Engineer: The target is the HNH endonuclease signature motif containing protein from Paenibacillaceae, and the stretch used may be only one domain of it: MVKRDRNKYYDENRRNKKAAAFYHSKEWISIRLTAMIRDNYLCQNCLDVKRFVNADVVDHTLPISLRWDLRLTLNNLRSLCHACHNAKTAEDKRRYE
The starting binder is an antibody Fv, a heavy and a light variable domain: VH: QVQLQQSGADLVRPGASVKLSCTASGFDIRRYQMHWVKQRPEQGLEWIGRIFPVDGDTKYAPKFQDKATLTADTSSNTAYLQLSSLTSEDTAVYYCGRIGIEDSWGQGTTLTVSS VL: DIVMTQSQKLMSTSVGDRVSITCKASQIVFNILAWYQQKPGQSPKPLIYLASNRHTGVPDRFTGSGSGTDFTLTINNVQSDDLADYFCLQLFNLPFTFGAGTKLELK
Where does it sit?

Analyst: On a patch made of helix and loop. The helical part offers K26, I29, S30, L33, T34, I37, R38 and L47; the loops offer N40, Y41, L42, F52, V53 and N54. The light chain covers the helix from K26 to I37, mostly with L:F30, L:N31, L:I32, L:L50 and L:F92. The heavy chain covers the loops with H:R30 to H:Q33, H:F52, H:V54 and H:D55, while H:I101 reaches target I37 and R38. Binder residues carry H: or L: and are numbered straight along each chain. The structures are models, and every result is a computed shift in binding that nobody has measured.

Engineer: First variant: L:F30Y/L:F92I. L:F30 lies against target K26 and S30, and L:F92 against I29 and L33. Does this pair make a better or a worse binder?

Analyst: Neither; the prediction is a comparable binder, so the working design stays as it is. L:Y30 keeps K26 and S30 and also meets I29, while L:I92 keeps only L33. Perhaps the gain and the loss offset each other, since isoleucine is still greasy but smaller than phenylalanine.

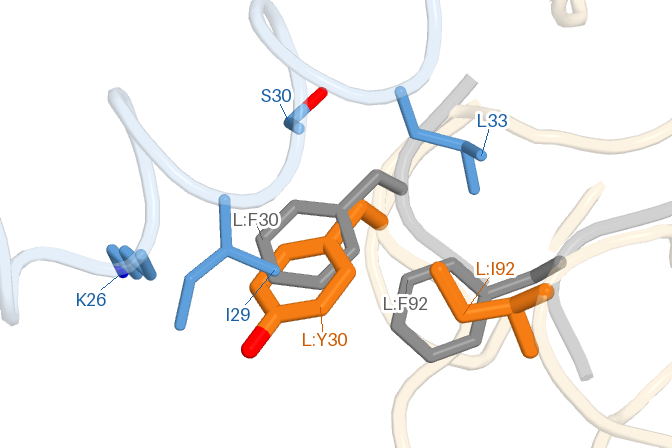
L:F30Y and L:F92I with target K26, I29, S30 and L33; the old side chains are gray, the new ones orange and the target's residues blue. Throughout, dashed lines are the polar contacts of just the one model drawn; some don't hold up in repeat predictions, and the text doesn't count them.

Engineer: Take L:F30Y alone, then, with the same starting contacts at target K26 and S30. How is the favourability of binding affected?

Analyst: It is predicted to be essentially unaffected, and the mutation is not carried forward. Tyrosine again touches K26, I29 and S30. It keeps the aromatic ring and adds a hydroxyl, a change this spot seems to accept.

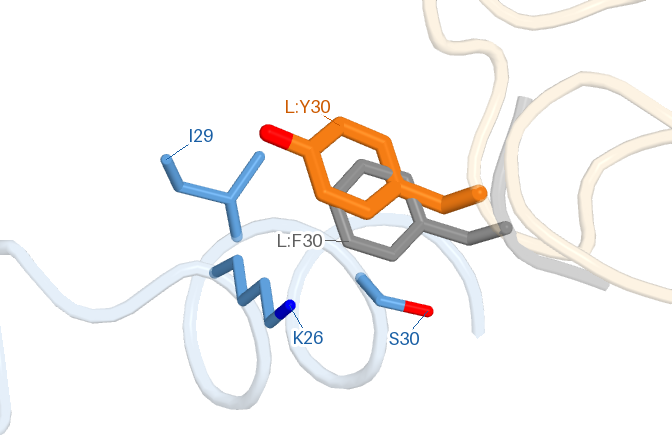
L:F30Y with target K26, I29 and S30.

Engineer: Next, H:R30K/L:I32V. H:R30 rests on target F52, and L:I32 on L33 and I37. Does the pair hurt binding?

Analyst: Yes, badly: binding is predicted to be far worse, and the working design stands. The model doesn't settle on a reliable placement, so there are no new contacts to read. Both replacements are conservative, and this variant can't say which one matters.

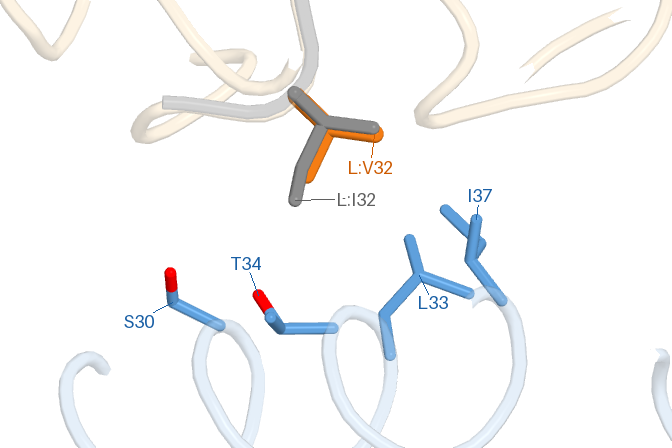
L:I32V with target S30, L33, T34 and I37.

Engineer: L:I32V again, now as L:F30Y/L:I32V. The old residues touch K26 and S30, and L33 and I37. How would this change engagement with the target?

Analyst: It is expected to weaken engagement, so neither mutation is kept. The placement is again unreliable. But L:F30Y alone came out neutral, so suspicion falls on L:I32V; valine is smaller and may fill the greasy spot beside L33 and I37 less well.

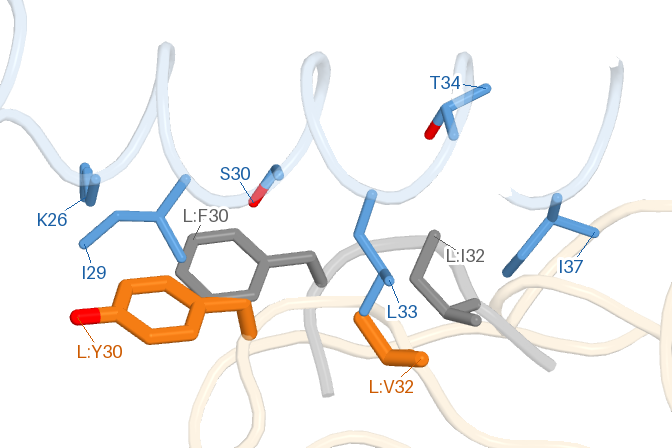
L:F30Y and L:I32V with target K26, I29, S30, L33, T34 and I37.

Engineer: Now H:Y32F/L:F30Y. H:Y32 sits against target N40, and L:F30 against K26 and S30. A better binder or a worse one?

Analyst: A better binder, by prediction, and both mutations enter the working design. H:F32 still sits against N40, and L:Y30 touches K26, I29 and S30. As L:F30Y did nothing clear alone, H:Y32F may contribute, perhaps because losing a hydroxyl leaves less polar surface to bury. The contacts don't prove it.

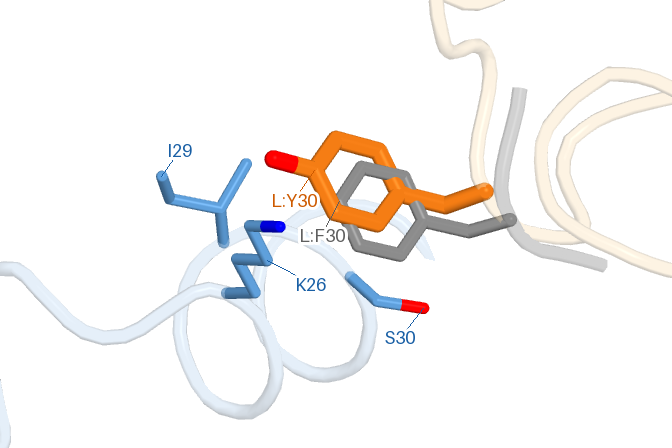
L:F30Y with target K26, I29 and S30.

Engineer: From that design, H:D55N/L:Y30L. H:D55 hydrogen-bonds to target N54, and L:Y30 covers K26, I29 and S30. Which way does the favourability of binding go?

Analyst: Down, according to the prediction, so the working design is unchanged. L:L30 keeps all three neighbors, but H:N55 has only a marginal contact with N54. Losing the aspartate's charge may weaken that link, though the leucine could share the blame.

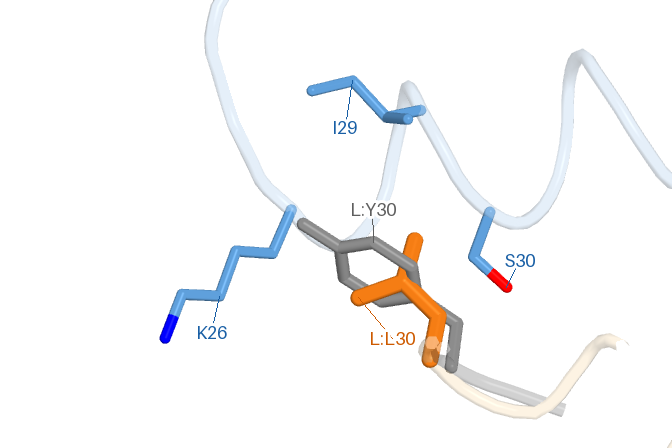
L:Y30L with target K26, I29 and S30.

Engineer: H:V54Y/L:Y30Q next. H:V54 lies on target F52, and L:Y30 on K26, I29 and S30. Does it hurt the binder?

Analyst: Yes, and the predicted loss is large; both mutations are dropped. No trustworthy placement emerges, so the contacts explain nothing directly. Tyrosine is much bulkier than valine, and glutamine gives up an aromatic ring; either could be costly.

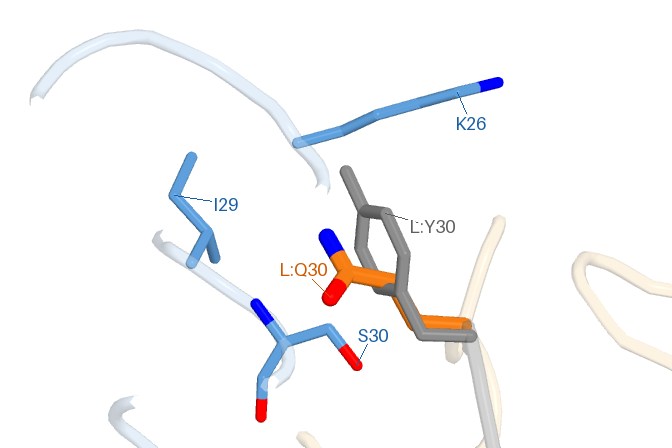
L:Y30Q with target K26, I29 and S30.

Engineer: A single mutation: H:R30V. The arginine rests on target F52. What happens to engagement?

Analyst: The prediction is weaker engagement, and H:R30 stays. Valine still touches F52, so the contact list doesn't account for the drop. What is plainly lost is a long, positively charged side chain.

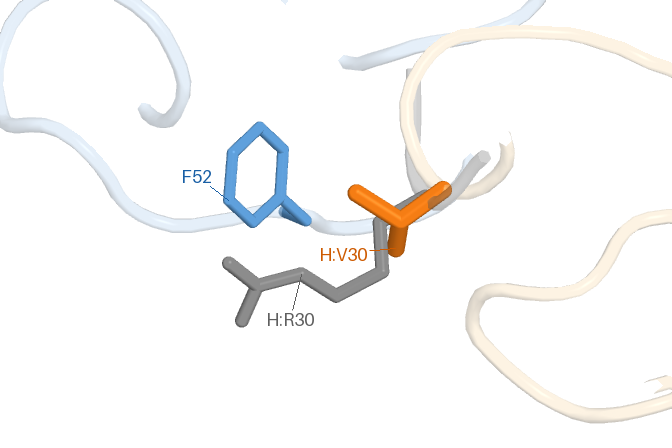
H:R30V with target F52.

Engineer: H:R31Y/L:F92L. H:R31 makes a backbone hydrogen bond to target N40 and lies on F52; L:F92 touches I29 and L33. Better or worse?

Analyst: A far worse binder, as modelled, so neither is adopted. The placement is too uncertain to list new contacts. One mutation removes a charge and the other an aromatic ring, and the effects can't be separated here.

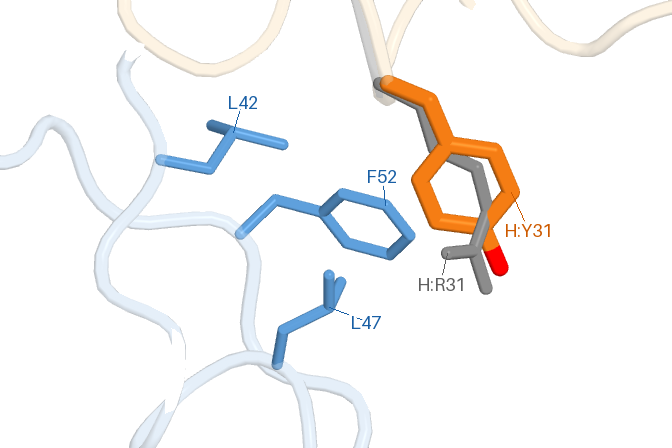
H:R31Y with target L42, L47 and F52.

Engineer: On to L:I28E/L:N31H. L:I28 has no steady contact with the target, while L:N31 hydrogen-bonds to target S30. How is the favourability of binding affected?

Analyst: It is predicted to go up, and both mutations join the working design. L:E28 still has no steady contact. L:H31 keeps the bond to S30, adds one to T34, and lies against S30 as well. A larger polar side chain suits these two hydroxyl-bearing residues, which may explain the gain, but the glutamate's share is unknown.

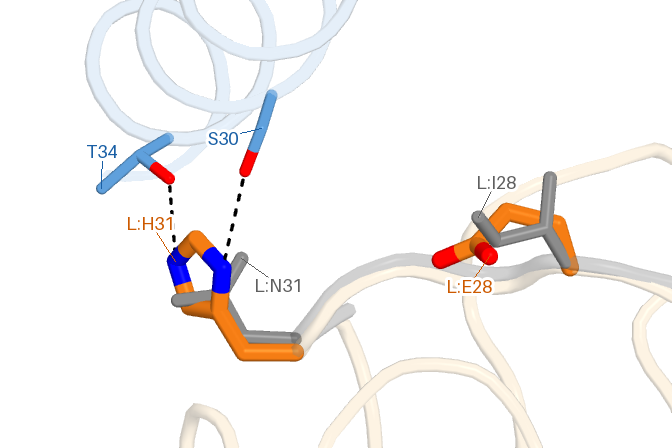
L:N31H and L:I28E with target S30 and T34.

Engineer: What about H:F32Y/L:Y30F, which puts both starting residues back? H:F32 touches target N40, and L:Y30 touches K26, I29 and S30. Does that hurt?

Analyst: No; binding is predicted to be essentially unchanged, and the working design keeps H:F32 and L:Y30. Every listed contact survives. Both positions seem content with either aromatic residue, so the earlier gain from this pair deserves some caution.

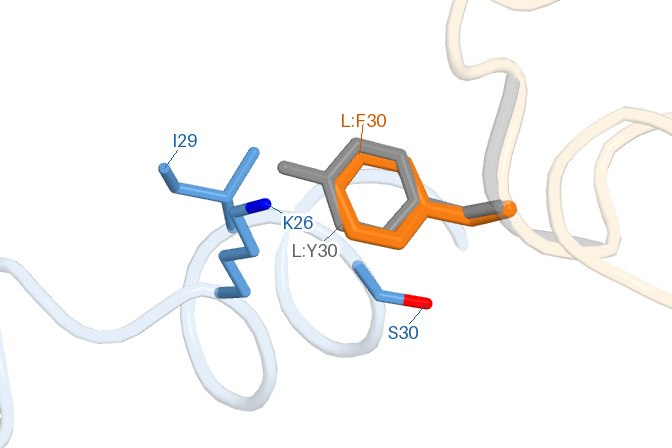
L:Y30F with target K26, I29 and S30.

Engineer: L:Y30L/L:F92L replaces two aromatics. L:Y30 covers target K26, I29 and S30, and L:F92 covers I29 and L33. How does engagement change?

Analyst: It is expected to weaken, so both aromatics stay. L:L30 holds only K26, and L:L92 has just a marginal contact with L33. Leucine is greasy but lacks the broad, flat ring, which probably leaves I29 less well covered.

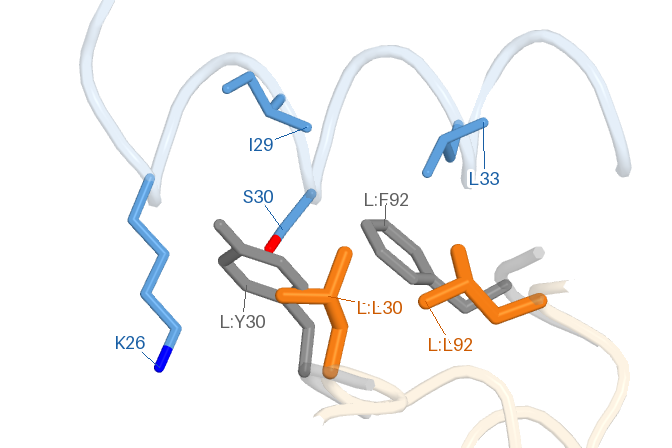
L:Y30L and L:F92L with target K26, I29, S30 and L33.

Engineer: Back to the heavy chain with H:R30I, where arginine rests on target F52. A better or a worse binder?

Analyst: Worse, the prediction says, and the arginine is retained. Isoleucine still touches F52, just as valine did. Greasy contact alone doesn't seem to replace the charged side chain, although the contacts don't show what the charge does.

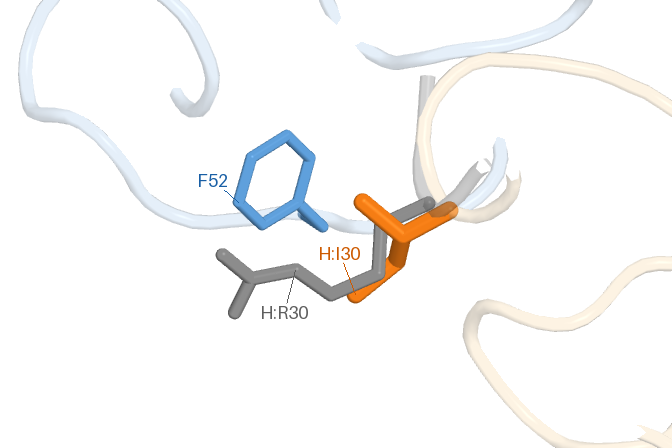
H:R30I with target F52.

Engineer: H:R31H/L:I32T. H:R31 makes its backbone bond to target N40 and lies on L47 and F52; L:I32 lies on L33. Where does the favourability of binding go?

Analyst: Down, by prediction, and the working design holds. H:H31 keeps the backbone bond and F52 but loses L47. L:T32 still touches L33, though threonine is more polar than isoleucine and suits a greasy neighbor less. Either change could be responsible.

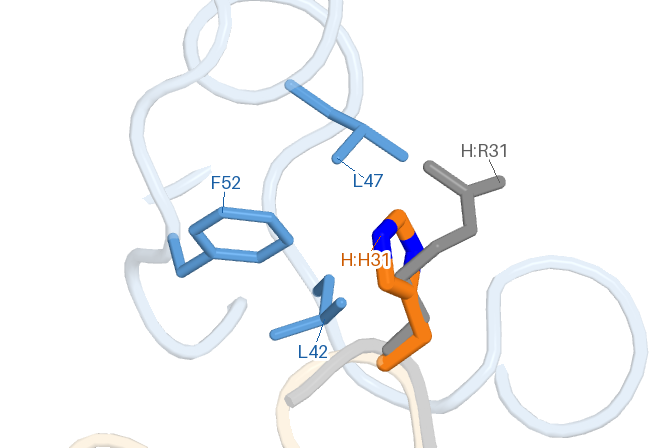
H:R31H with target L42, L47 and F52.

Engineer: L:L91F, then. L:L91 makes only a marginal contact with target L33. Does the mutation hurt binding?

Analyst: No, binding is predicted to stay about the same, and L:L91 remains. L:F91 reaches I37, but neighboring L:F92 loses its contact with I29. The larger ring may simply trade one greasy contact for another.

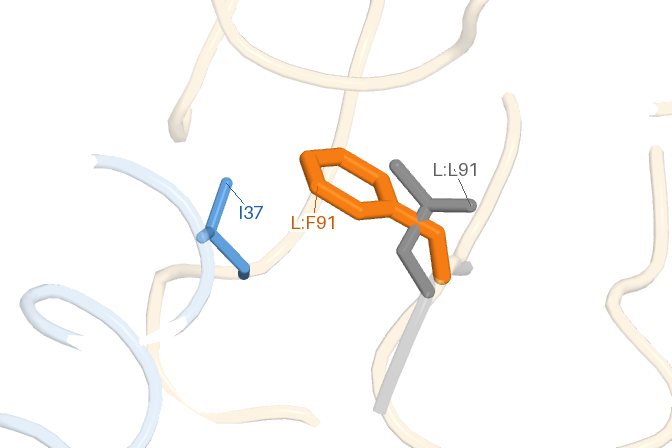
L:L91F with target I37.

Engineer: H:F52W enlarges an aromatic that touches target L42 and N54. How would engagement change?

Analyst: The model has it weakening, so H:F52 stays. Tryptophan touches N40, Y41, L42 and N54, more than before. Elsewhere, H:R31 loses its backbone bond to N40, H:Q33 its contact with Y41, and L:F92 its contact with I29. The extra bulk probably disturbs neighbors that were already well placed.

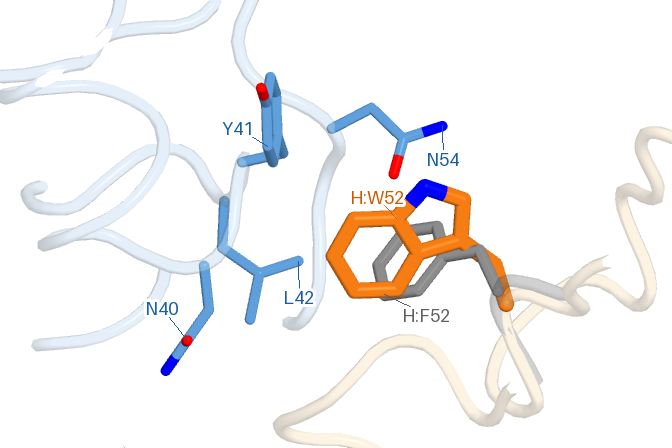
H:F52W with target N40, Y41, L42 and N54.

Engineer: H:R31T/L:I32T. H:R31 has the backbone bond to target N40 plus contacts with L47 and F52, and L:I32 touches L33. A better binder or a worse one?

Analyst: A far worse one, by prediction, and nothing is carried forward. H:T31 keeps the backbone bond and F52 but not L47, and L:T32 keeps L33. Threonine is short and uncharged, so it may cover less at position 31, but the pair still hides each mutation's share.

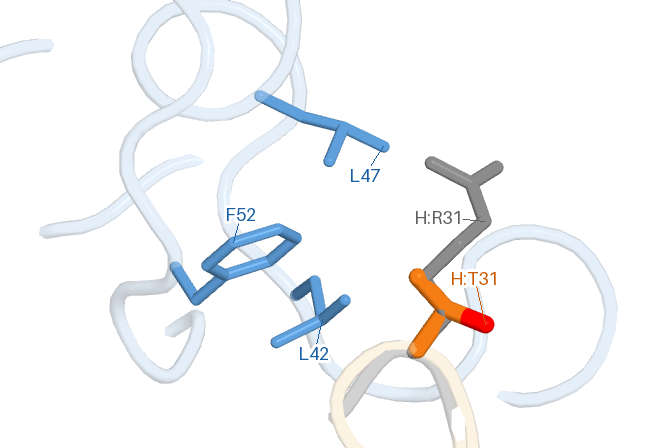
H:R31T with target L42, L47 and F52.

Engineer: H:Q33H. The glutamine lies on target Y41. What does the change do to the favourability of binding?

Analyst: It raises it by a large margin, in the prediction, and H:H33 enters the working design. Histidine stays on Y41 and hydrogen-bonds to N54. H:E102 gains a bond to N40, and H:F52 now also touches F52 and V53. In exchange, H:D55 loses its bond to N54 and H:R31 its backbone bond to N40. A ring that is both aromatic and polar fits a tyrosine beside an asparagine, which is a likely reason.

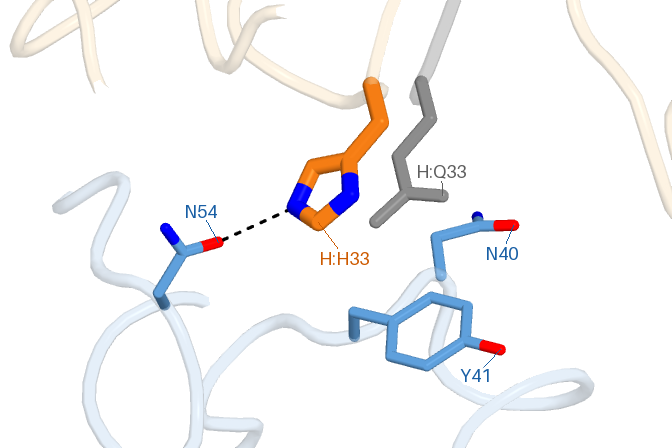
H:Q33H with target N40, Y41 and N54.

Engineer: Which design stands at the end, and how does it compare with the start?

Analyst: The one carrying H:Y32F, H:Q33H, L:I28E, L:F30Y and L:N31H. It is predicted to bind far better than the start, with a confidently modelled interface, though real binding remains unknown. Its sequence: VH: QVQLQQSGADLVRPGASVKLSCTASGFDIRRFHMHWVKQRPEQGLEWIGRIFPVDGDTKYAPKFQDKATLTADTSSNTAYLQLSSLTSEDTAVYYCGRIGIEDSWGQGTTLTVSS VL: DIVMTQSQKLMSTSVGDRVSITCKASQEVYHILAWYQQKPGQSPKPLIYLASNRHTGVPDRFTGSGSGTDFTLTINNVQSDDLADYFCLQLFNLPFTFGAGTKLELK

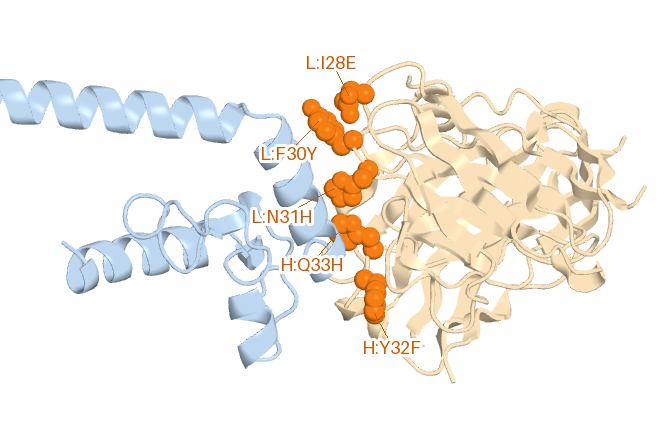
The whole final complex, with the target pale blue, the binder pale orange, and the side chains that differ from the start as orange spheres.

Engineer: So what does this target want from a binder?

Analyst: On the helix, the predictions favor an aromatic at L:30 over K26, I29 and S30. Phenylalanine and tyrosine look interchangeable; leucine and glutamine appear only in losing pairs. At L:31, a polar side chain that reaches both S30 and T34 looks useful, though histidine came in together with L:I28E. L:I32 is best left alone beside L33: valine is the likely culprit in one losing pair, and threonine was never tried by itself. L:F92 is less clear, as isoleucine was tolerated in a pair while leucine appeared only in losing ones.

On the loops, the clearest lesson is histidine at H:33, tried alone, next to Y41 and N54. H:F52 should keep its size, since tryptophan alone is predicted to weaken binding. H:R30 should stay arginine near F52, because valine and isoleucine each lose on their own. H:R31 probably should too, but all its replacements came with a second mutation. H:32 accepts phenylalanine or tyrosine against N40.

What to avoid, then, is trading arginine for a greasy residue at H:30, trimming the greasy contact at L:32, or adding bulk at H:52. And a longer contact list is no guarantee: H:F52W gains contacts of its own, yet is predicted to bind less well.